Design review of a minibinder against RNA pyrophosphohydrolase

The target is RNA pyrophosphohydrolase from Comamonadaceae: MTASSPSDPILKACACMVDSRGRLLVFRHPEDGNMQLPKGTIEPGESPEVAVRRELLEESGIDYAGPLQSLGTLDRECEAGVEGNTHRHPQLWHLFLMRAEGRLPETFLHTATGSPEEEGLVFLFRWLEAGESLDDFALPYRQTIERVRAALLLAA

The starting design is a minibinder of 65 residues: MKLHKYRRIIAATVDDTYVLVYDSKTKKFYLFKYDPDFGAYVEVDADELPPEVLERFQKFIEEYQ

Predicted starting complex, target first:
Amino acid sequence: MTASSPSDPILKACACMVDSRGRLLVFRHPEDGNMQLPKGTIEPGESPEVAVRRELLEESGIDYAGPLQSLGTLDRECEAGVEGNTHRHPQLWHLFLMRAEGRLPETFLHTATGSPEEEGLVFLFRWLEAGESLDDFALPYRQTIERVRAALLLAA
Amino acid sequence: MKLHKYRRIIAATVDDTYVLVYDSKTKKFYLFKYDPDFGAYVEVDADELPPEVLERFQKFIEEYQ
């Protein structure tokens, strides 16, 4: 049965920042409670590459200007897993691998107190070990992290 | 002391320098101090806090539990 009108997916850019030890930057979202990667909506007229740098800065405070490696896209048409979502609008995630520059803390907290649109959001950041379990991640993040781990293995 | 409540996280601050975070999913408390070189709050141990700040956070922890 065909739908009356297809909807364009919401475009997202997802930052997969790894350190020199192959650990991945992740955070606990204060409202969701699950672990996530920095990700946000690509704005009209904005390239995925520009969006991923902007979202990383807004959510983590990290101003990354280094190289980006595309890990392709991930379609999220309807997420019915642990969340039981039956009303989600389709999303297309552009995935980017990037390598941390300089020394970053092992655990840090970033709030949106410096930005009016993000004021009050408290993100608890840490580094996910290369072999760490993905049980605390929803399916699209698990799929993303598996691509990151595969990409790192091929570059070794 | 300011209090910020979210669905999964509660944060309490003193003078914008020190933050206590409670993660209700893991039931863990974290202590942070603002690091101007990094531009974020970096995790610290209790003995790195001024005694008066630690005392206020300890009172909050006791009342919250």

Every structure and every shift in binding described here comes from computation, not experiment.

The first mutant carries Y30->V in the binder's fourth strand, where the tyrosine rests against target L124. It is predicted to bind more weakly than the starting design, which remains the incumbent, the best design so far. No reliable bound arrangement emerges, but valine is plausibly too short to reach the leucine.

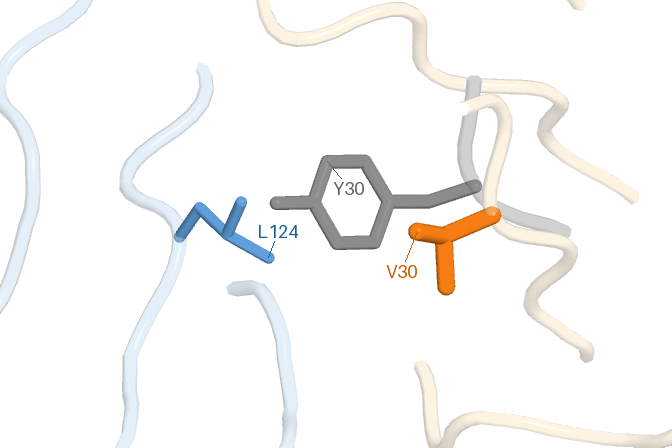
Binder Y30->V beside target L124, with the old side chain in gray, the new one in orange and the target in blue. The close-ups each come from a single predicted structure, whose polar contacts are dashed; the text follows the consensus of the predictions, so the two can differ.

In the fifth strand, V42->M replaces a valine that touches target P105. This mutant is inferior by the score and is set aside. Its position on the target is uncertain. A long, flexible methionine may fit against the proline ring less neatly than valine, whose branch at the beta carbon also suits a strand.

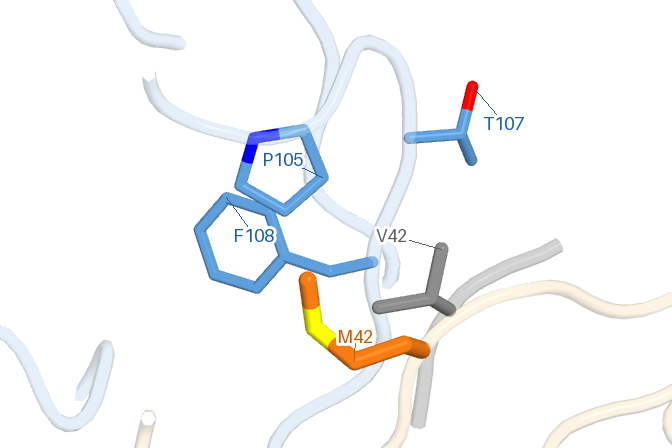
Binder V42->M with target P105, T107 and F108.

The next mutant combines V21->W in the third strand with V42->W, replacing valines that contact target L109 and P105, respectively. Predicted binding is weaker, and both valines stay. The complex cannot be modelled with confidence. The bulky indole rings may crowd the interface, though neither can be blamed individually.

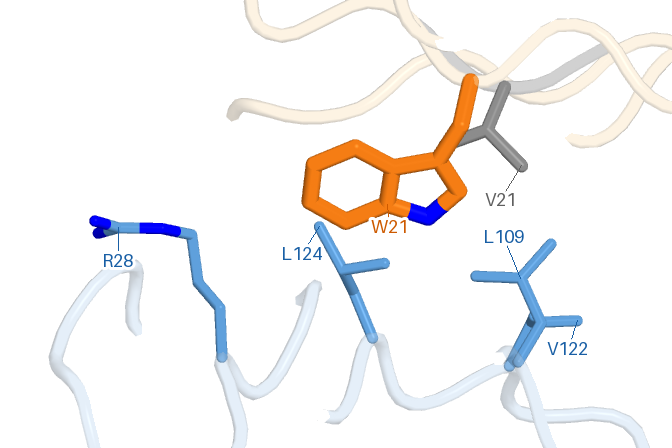
Binder V21->W with target R28, L109, V122 and L124.

F32->V and F38->L also come together. Binder F32, in the fourth strand, lies against target T107, F108, L109 and L124, while binder F38 reaches from a loop to target L104, P105 and F108. The pair is inferior to the incumbent by the score and is dropped. There is no dependable structure to inspect, but trading two aromatic rings for smaller side chains probably leaves less hydrophobic surface covered. The share of each change is unknown.

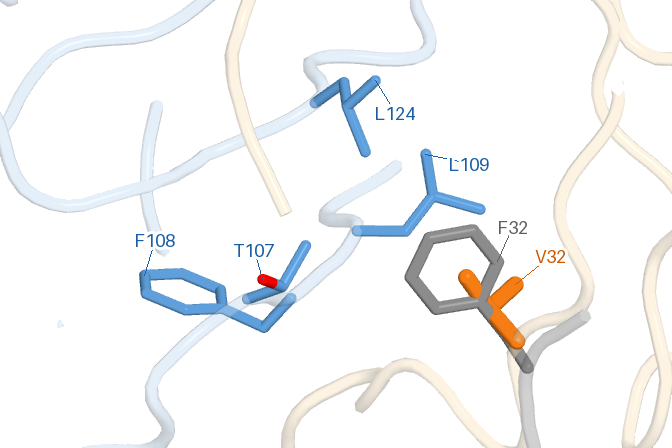
Binder F32->V with target T107, F108, L109 and L124, the mutant overlaid on the earlier design's pose.

Another mutant pairs Y6->F with Y41->L. Binder Y6 sits in a loop, touching target P30, E31, G120, L121 and V122 and hydrogen bonding to the G120 backbone. Binder Y41, in the fifth strand, leans on target L109 and shares a backbone hydrogen bond with it. The mutant is predicted to bind more tightly and becomes the incumbent. F6 loses its interactions with G120 but keeps its other neighbours, and L41 preserves both links to L109. Elsewhere, binder R7 gains a backbone bond to target P30, binder K25 and Y30 meet target R28 and T107 respectively, and binder F38 leaves target F108. Leucine may nestle well against L109, but this comparison cannot assign the gain to either change.

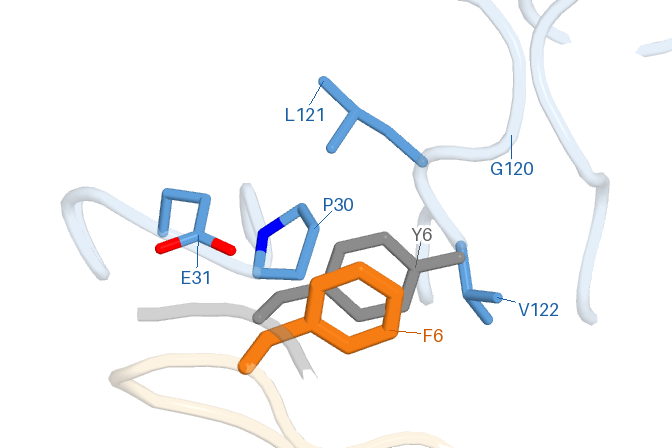
Binder Y6->F with target P30, E31, G120, L121 and V122.

L3->I alters a first-strand residue that has no consistent contact with the target. The result is superior by the score, so I3 is carried forward. The isoleucine makes no steady contact either, but binder I9 gains a backbone hydrogen bond with target P30, and binder K25 no longer rests on target R28. The effect is presumably indirect, perhaps because a strand-favoring residue helps position the loop that follows.

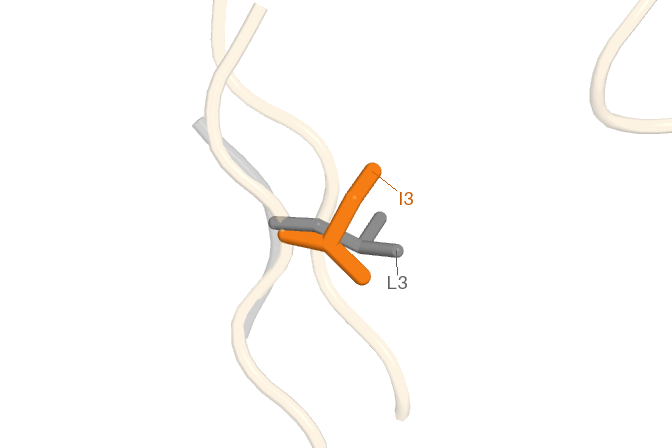
Binder L3->I, with no target residue near enough to be drawn.

With A40->Y, a fifth-strand alanine that lacks any steady target contact gives way to a large aromatic residue. Tighter binding is predicted, and this mutant takes over as the incumbent. Y40 lies against target L104, P105 and F108 and hydrogen bonds to the backbone of target S60. The ring likely fills hydrophobic space that alanine leaves empty, while the hydroxyl finds a polar partner. Other contacts rearrange too. Binder R8 bonds to the backbone of target G33 and settles against target R28 despite their like charges. Binder D23 loses its salt bridge to R28, binder K25 no longer holds its positive charge near that arginine, and binder R7 gives up its backbone bond to target P30.

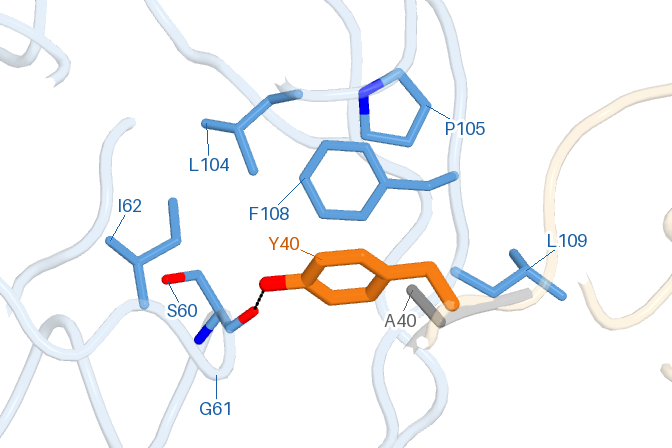
Binder A40->Y with target S60, G61, I62, L104, P105, F108 and L109.

F6->I removes the loop ring that contacts target P30, E31, L121 and V122. The mutant is predicted to bind far more weakly and is not kept. It cannot be placed reliably on the target, so the reason is conjectural: a compact, branched side chain may be unable to span this patch as a flat ring does.

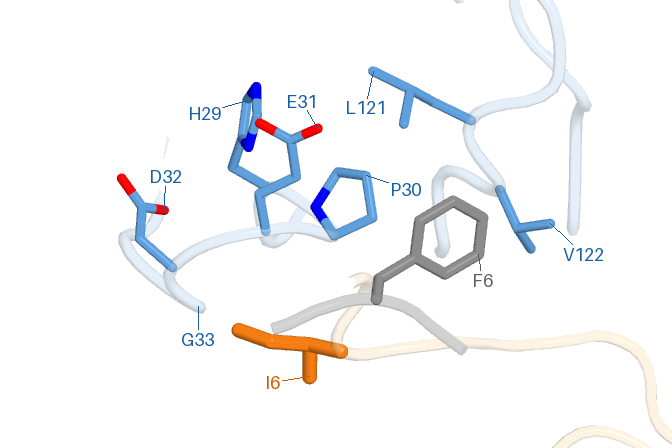
Binder F6->I with target H29 through G33, L121 and V122.

In the incumbent, binder F38 rests on target R103, L104 and P105, and F38->D puts a carboxylate in its place. By the score this is far inferior, and the phenylalanine stays. Aspartate could in principle pair with R103, but no trustworthy complex emerges to support that. Losing the ring and bringing a charge next to leucine and proline are the likely costs.

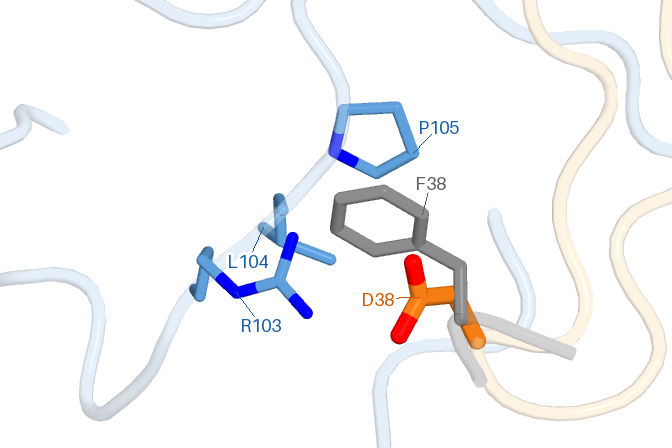
Binder F38->D with target R103, L104 and P105, the mutant overlaid on the earlier design's pose.

Y40->E replaces the tyrosine that bonds to the backbone of target S60 and covers target L104, P105 and F108. Much weaker binding is predicted, leaving the incumbent in place. The bound geometry is unresolved. Glutamate offers no ring and is costly to strip of water, which probably makes it a poor match for this largely nonpolar site.

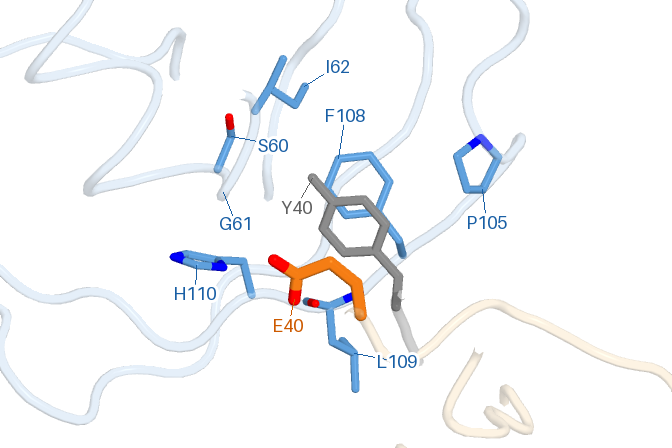
Binder Y40->E with target S60, G61, I62, P105, F108, L109 and H110.

R7->I and I9->P are made jointly. Binder R7, in the loop, touches target E31, hydrogen bonds to it through the backbone and forms a salt bridge with target E83. Binder I9, in the second strand, contacts target R28 and P30 and pairs with the P30 backbone. The mutant is about level by the score, so the incumbent is retained. The binder sits differently, however: I7 now meets target R28, P30 and L124, while P9 only grazes target V122. Binder K2 bonds to the backbone of target E119, binder H4 reaches target P30 and L121, and binder F6 leaves target L121 and V122. The close approach of charges between binder R8 and target R28 also disappears. The gains of this arrangement seem to offset its losses.

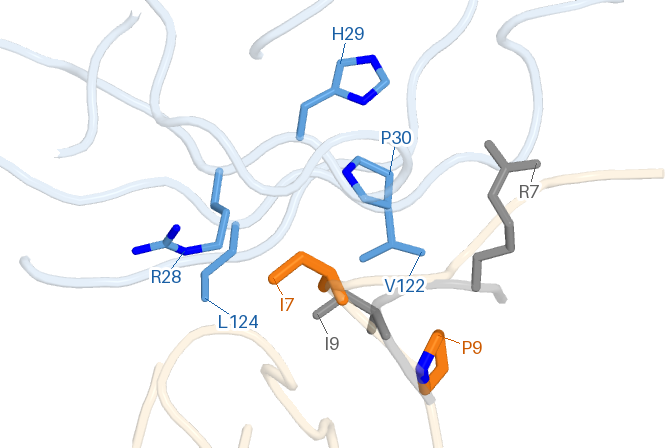
Binder R7->I and I9->P with target R28, H29, P30, V122 and L124, the old binder overlaid on the new pose.

V42->A trims the fifth-strand valine that sits against target P105. This mutant is predicted to bind much more weakly and is discarded. Alanine still touches P105, so the contacts do not explain the size of the drop. Together with the methionine result, it suggests that the position needs valine's particular size, its preference for strands, or both.

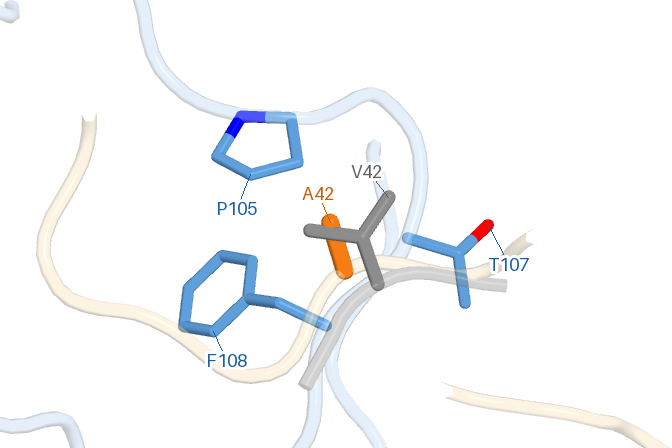
Binder V42->A with target P105, T107 and F108.

F6->Y returns the hydroxyl to the ring that lies on target P30, E31, L121 and V122. The mutant is superior by the score and becomes the incumbent. Y6 touches P30, E31 and L121 and shows no new hydrogen bond in this model, so the contacts offer no clear cause. A hydroxyl may simply suit the nearby polar backbone. The result hints that Y41->L drove the earlier paired gain, although the surrounding sequence now differs.

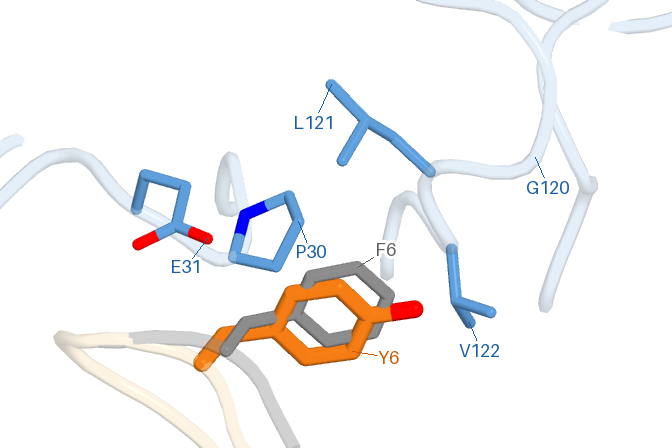
Binder F6->Y with target P30, E31, G120, L121 and V122.

I9->P is next made alone, at a point where the isoleucine touches target P30 and shares a backbone hydrogen bond with it. Binding is predicted to be weaker, and the change is rejected. P9 contacts target P30 and V122, but the backbone bond is gone, the binder shifts, and binder Y6 comes away from target P30, E31 and L121. Proline lacks an amide hydrogen and restricts the backbone, either of which could disrupt the pairing. In the earlier double mutant, I7 may have compensated.

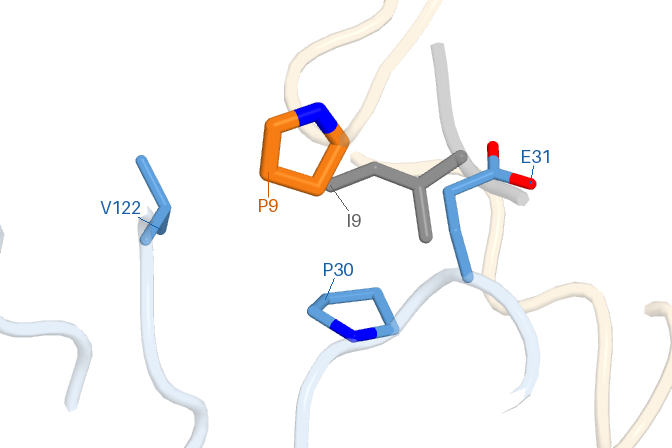
Binder I9->P with target P30, E31 and V122, the old binder overlaid on the new pose.

Y40->V puts a small hydrophobic residue where tyrosine contacts target P105 and F108 and bonds to the backbone of target S60. It proves far inferior by the score, and Y40 is retained. Valine keeps only the F108 contact, and binder F38 also loses touch with target R103. Hydrophobicity alone appears insufficient here, with tyrosine's reach and polar tip both likely to matter.

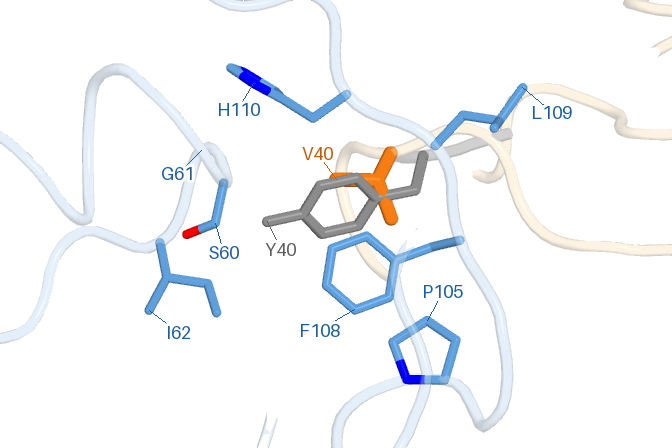
Binder Y40->V with target S60, G61, I62, P105, F108, L109 and H110.

R7->P changes the loop arginine, which lies against target E31 and makes hydrogen bonds with it that involve both backbones. The prediction is for far weaker binding, so the arginine stays. P7 still touches E31 but forms neither bond, and binder Y40 picks up a contact with target L104. The lost bonds, perhaps with strain from a stiffer loop, probably outweigh that addition.

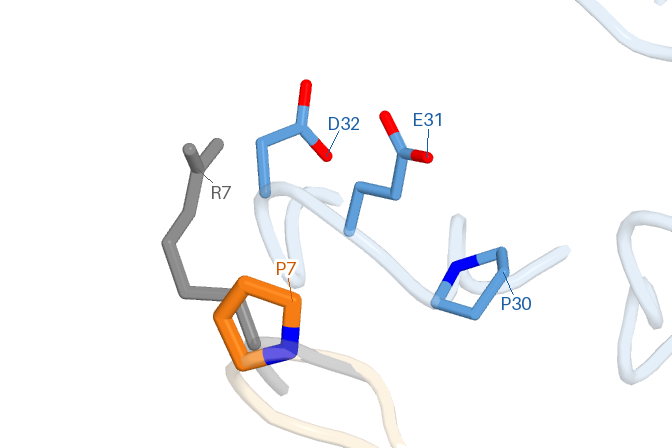
Binder R7->P with target P30, E31 and D32.

In the third strand, V19->L lengthens a side chain that contacts target L109. The mutant is far inferior by the score, and the incumbent stands. No convincing bound structure is obtained. Although leucine adds just one carbon, it also moves the branch point outward, which may crowd the residues gathered around L109 or unsettle the strand.

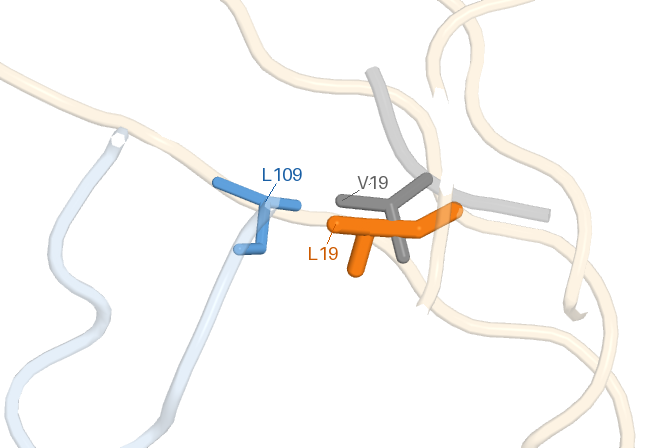
Binder V19->L beside target L109.

I9->L exchanges the isoleucine for its isomer at the position that touches target P30 and pairs with its backbone. This mutant is predicted to bind more tightly and is adopted. L9 keeps both interactions with P30 and also reaches target R28. Its shape plausibly fits better against the nonpolar stem of the arginine while leaving intact the backbone pairing that proline removes.

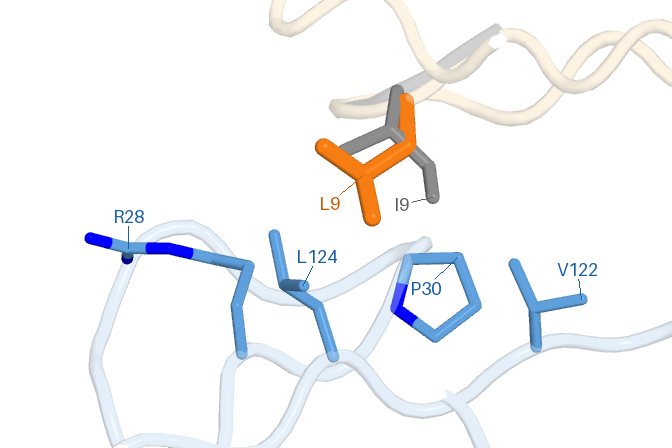
Binder I9->L with target R28, P30, V122 and L124.

That mutant is the best design overall. It differs from the start by L3->I, I9->L, A40->Y and Y41->L, has a confidently modelled interface, and is predicted to bind far more tightly than the starting design.

Its sequence is: MKIHKYRRLIAATVDDTYVLVYDSKTKKFYLFKYDPDFGYLVEVDADELPPEVLERFQKFIEEYQ

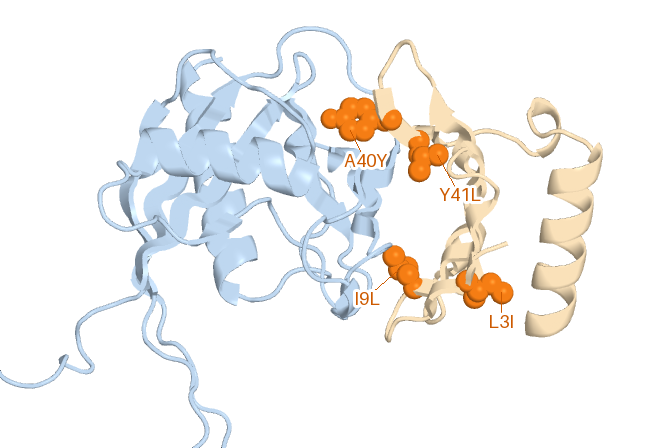
The whole final complex, with the target in pale blue, the binder in pale orange and the side chains that differ from the start as orange spheres.

The predictions favor a binder that holds two regions of this target, each through backbone hydrogen bonds backed by close side-chain packing. In one, binder L41 and E43 pair with the backbones of target L109 and T107, and E43 makes a further hydrogen bond to T107. Binder position 40 does best with tyrosine, which covers target P105 and F108 and reaches the S60 backbone, and position 38 prefers phenylalanine to aspartate against target R103 through P105. Valine is favored at binder positions 19 and 42, and tyrosine over valine at 30, opposite target L124. Binder V21 and F32 complete this hydrophobic surface and look worth keeping, though the evidence for them, as for leucine at 41, comes only from paired changes.

In the other region, binder residues 6 through 9 grip the target loop around P30 and E31. Here the predictions favor an aromatic ring at 6, preferably tyrosine, residues that preserve backbone hydrogen bonding at 7 and 8, as the arginines do, and leucine at 9. Isoleucine at binder position 3 seems to help indirectly. On the binder, the predictions argue against a lone proline substitution at 7 or 9, acidic residues at 38 or 40, smaller replacements for the rings at 6, 30 and 40, a longer side chain at 19, and either enlarging or trimming the valine at 42.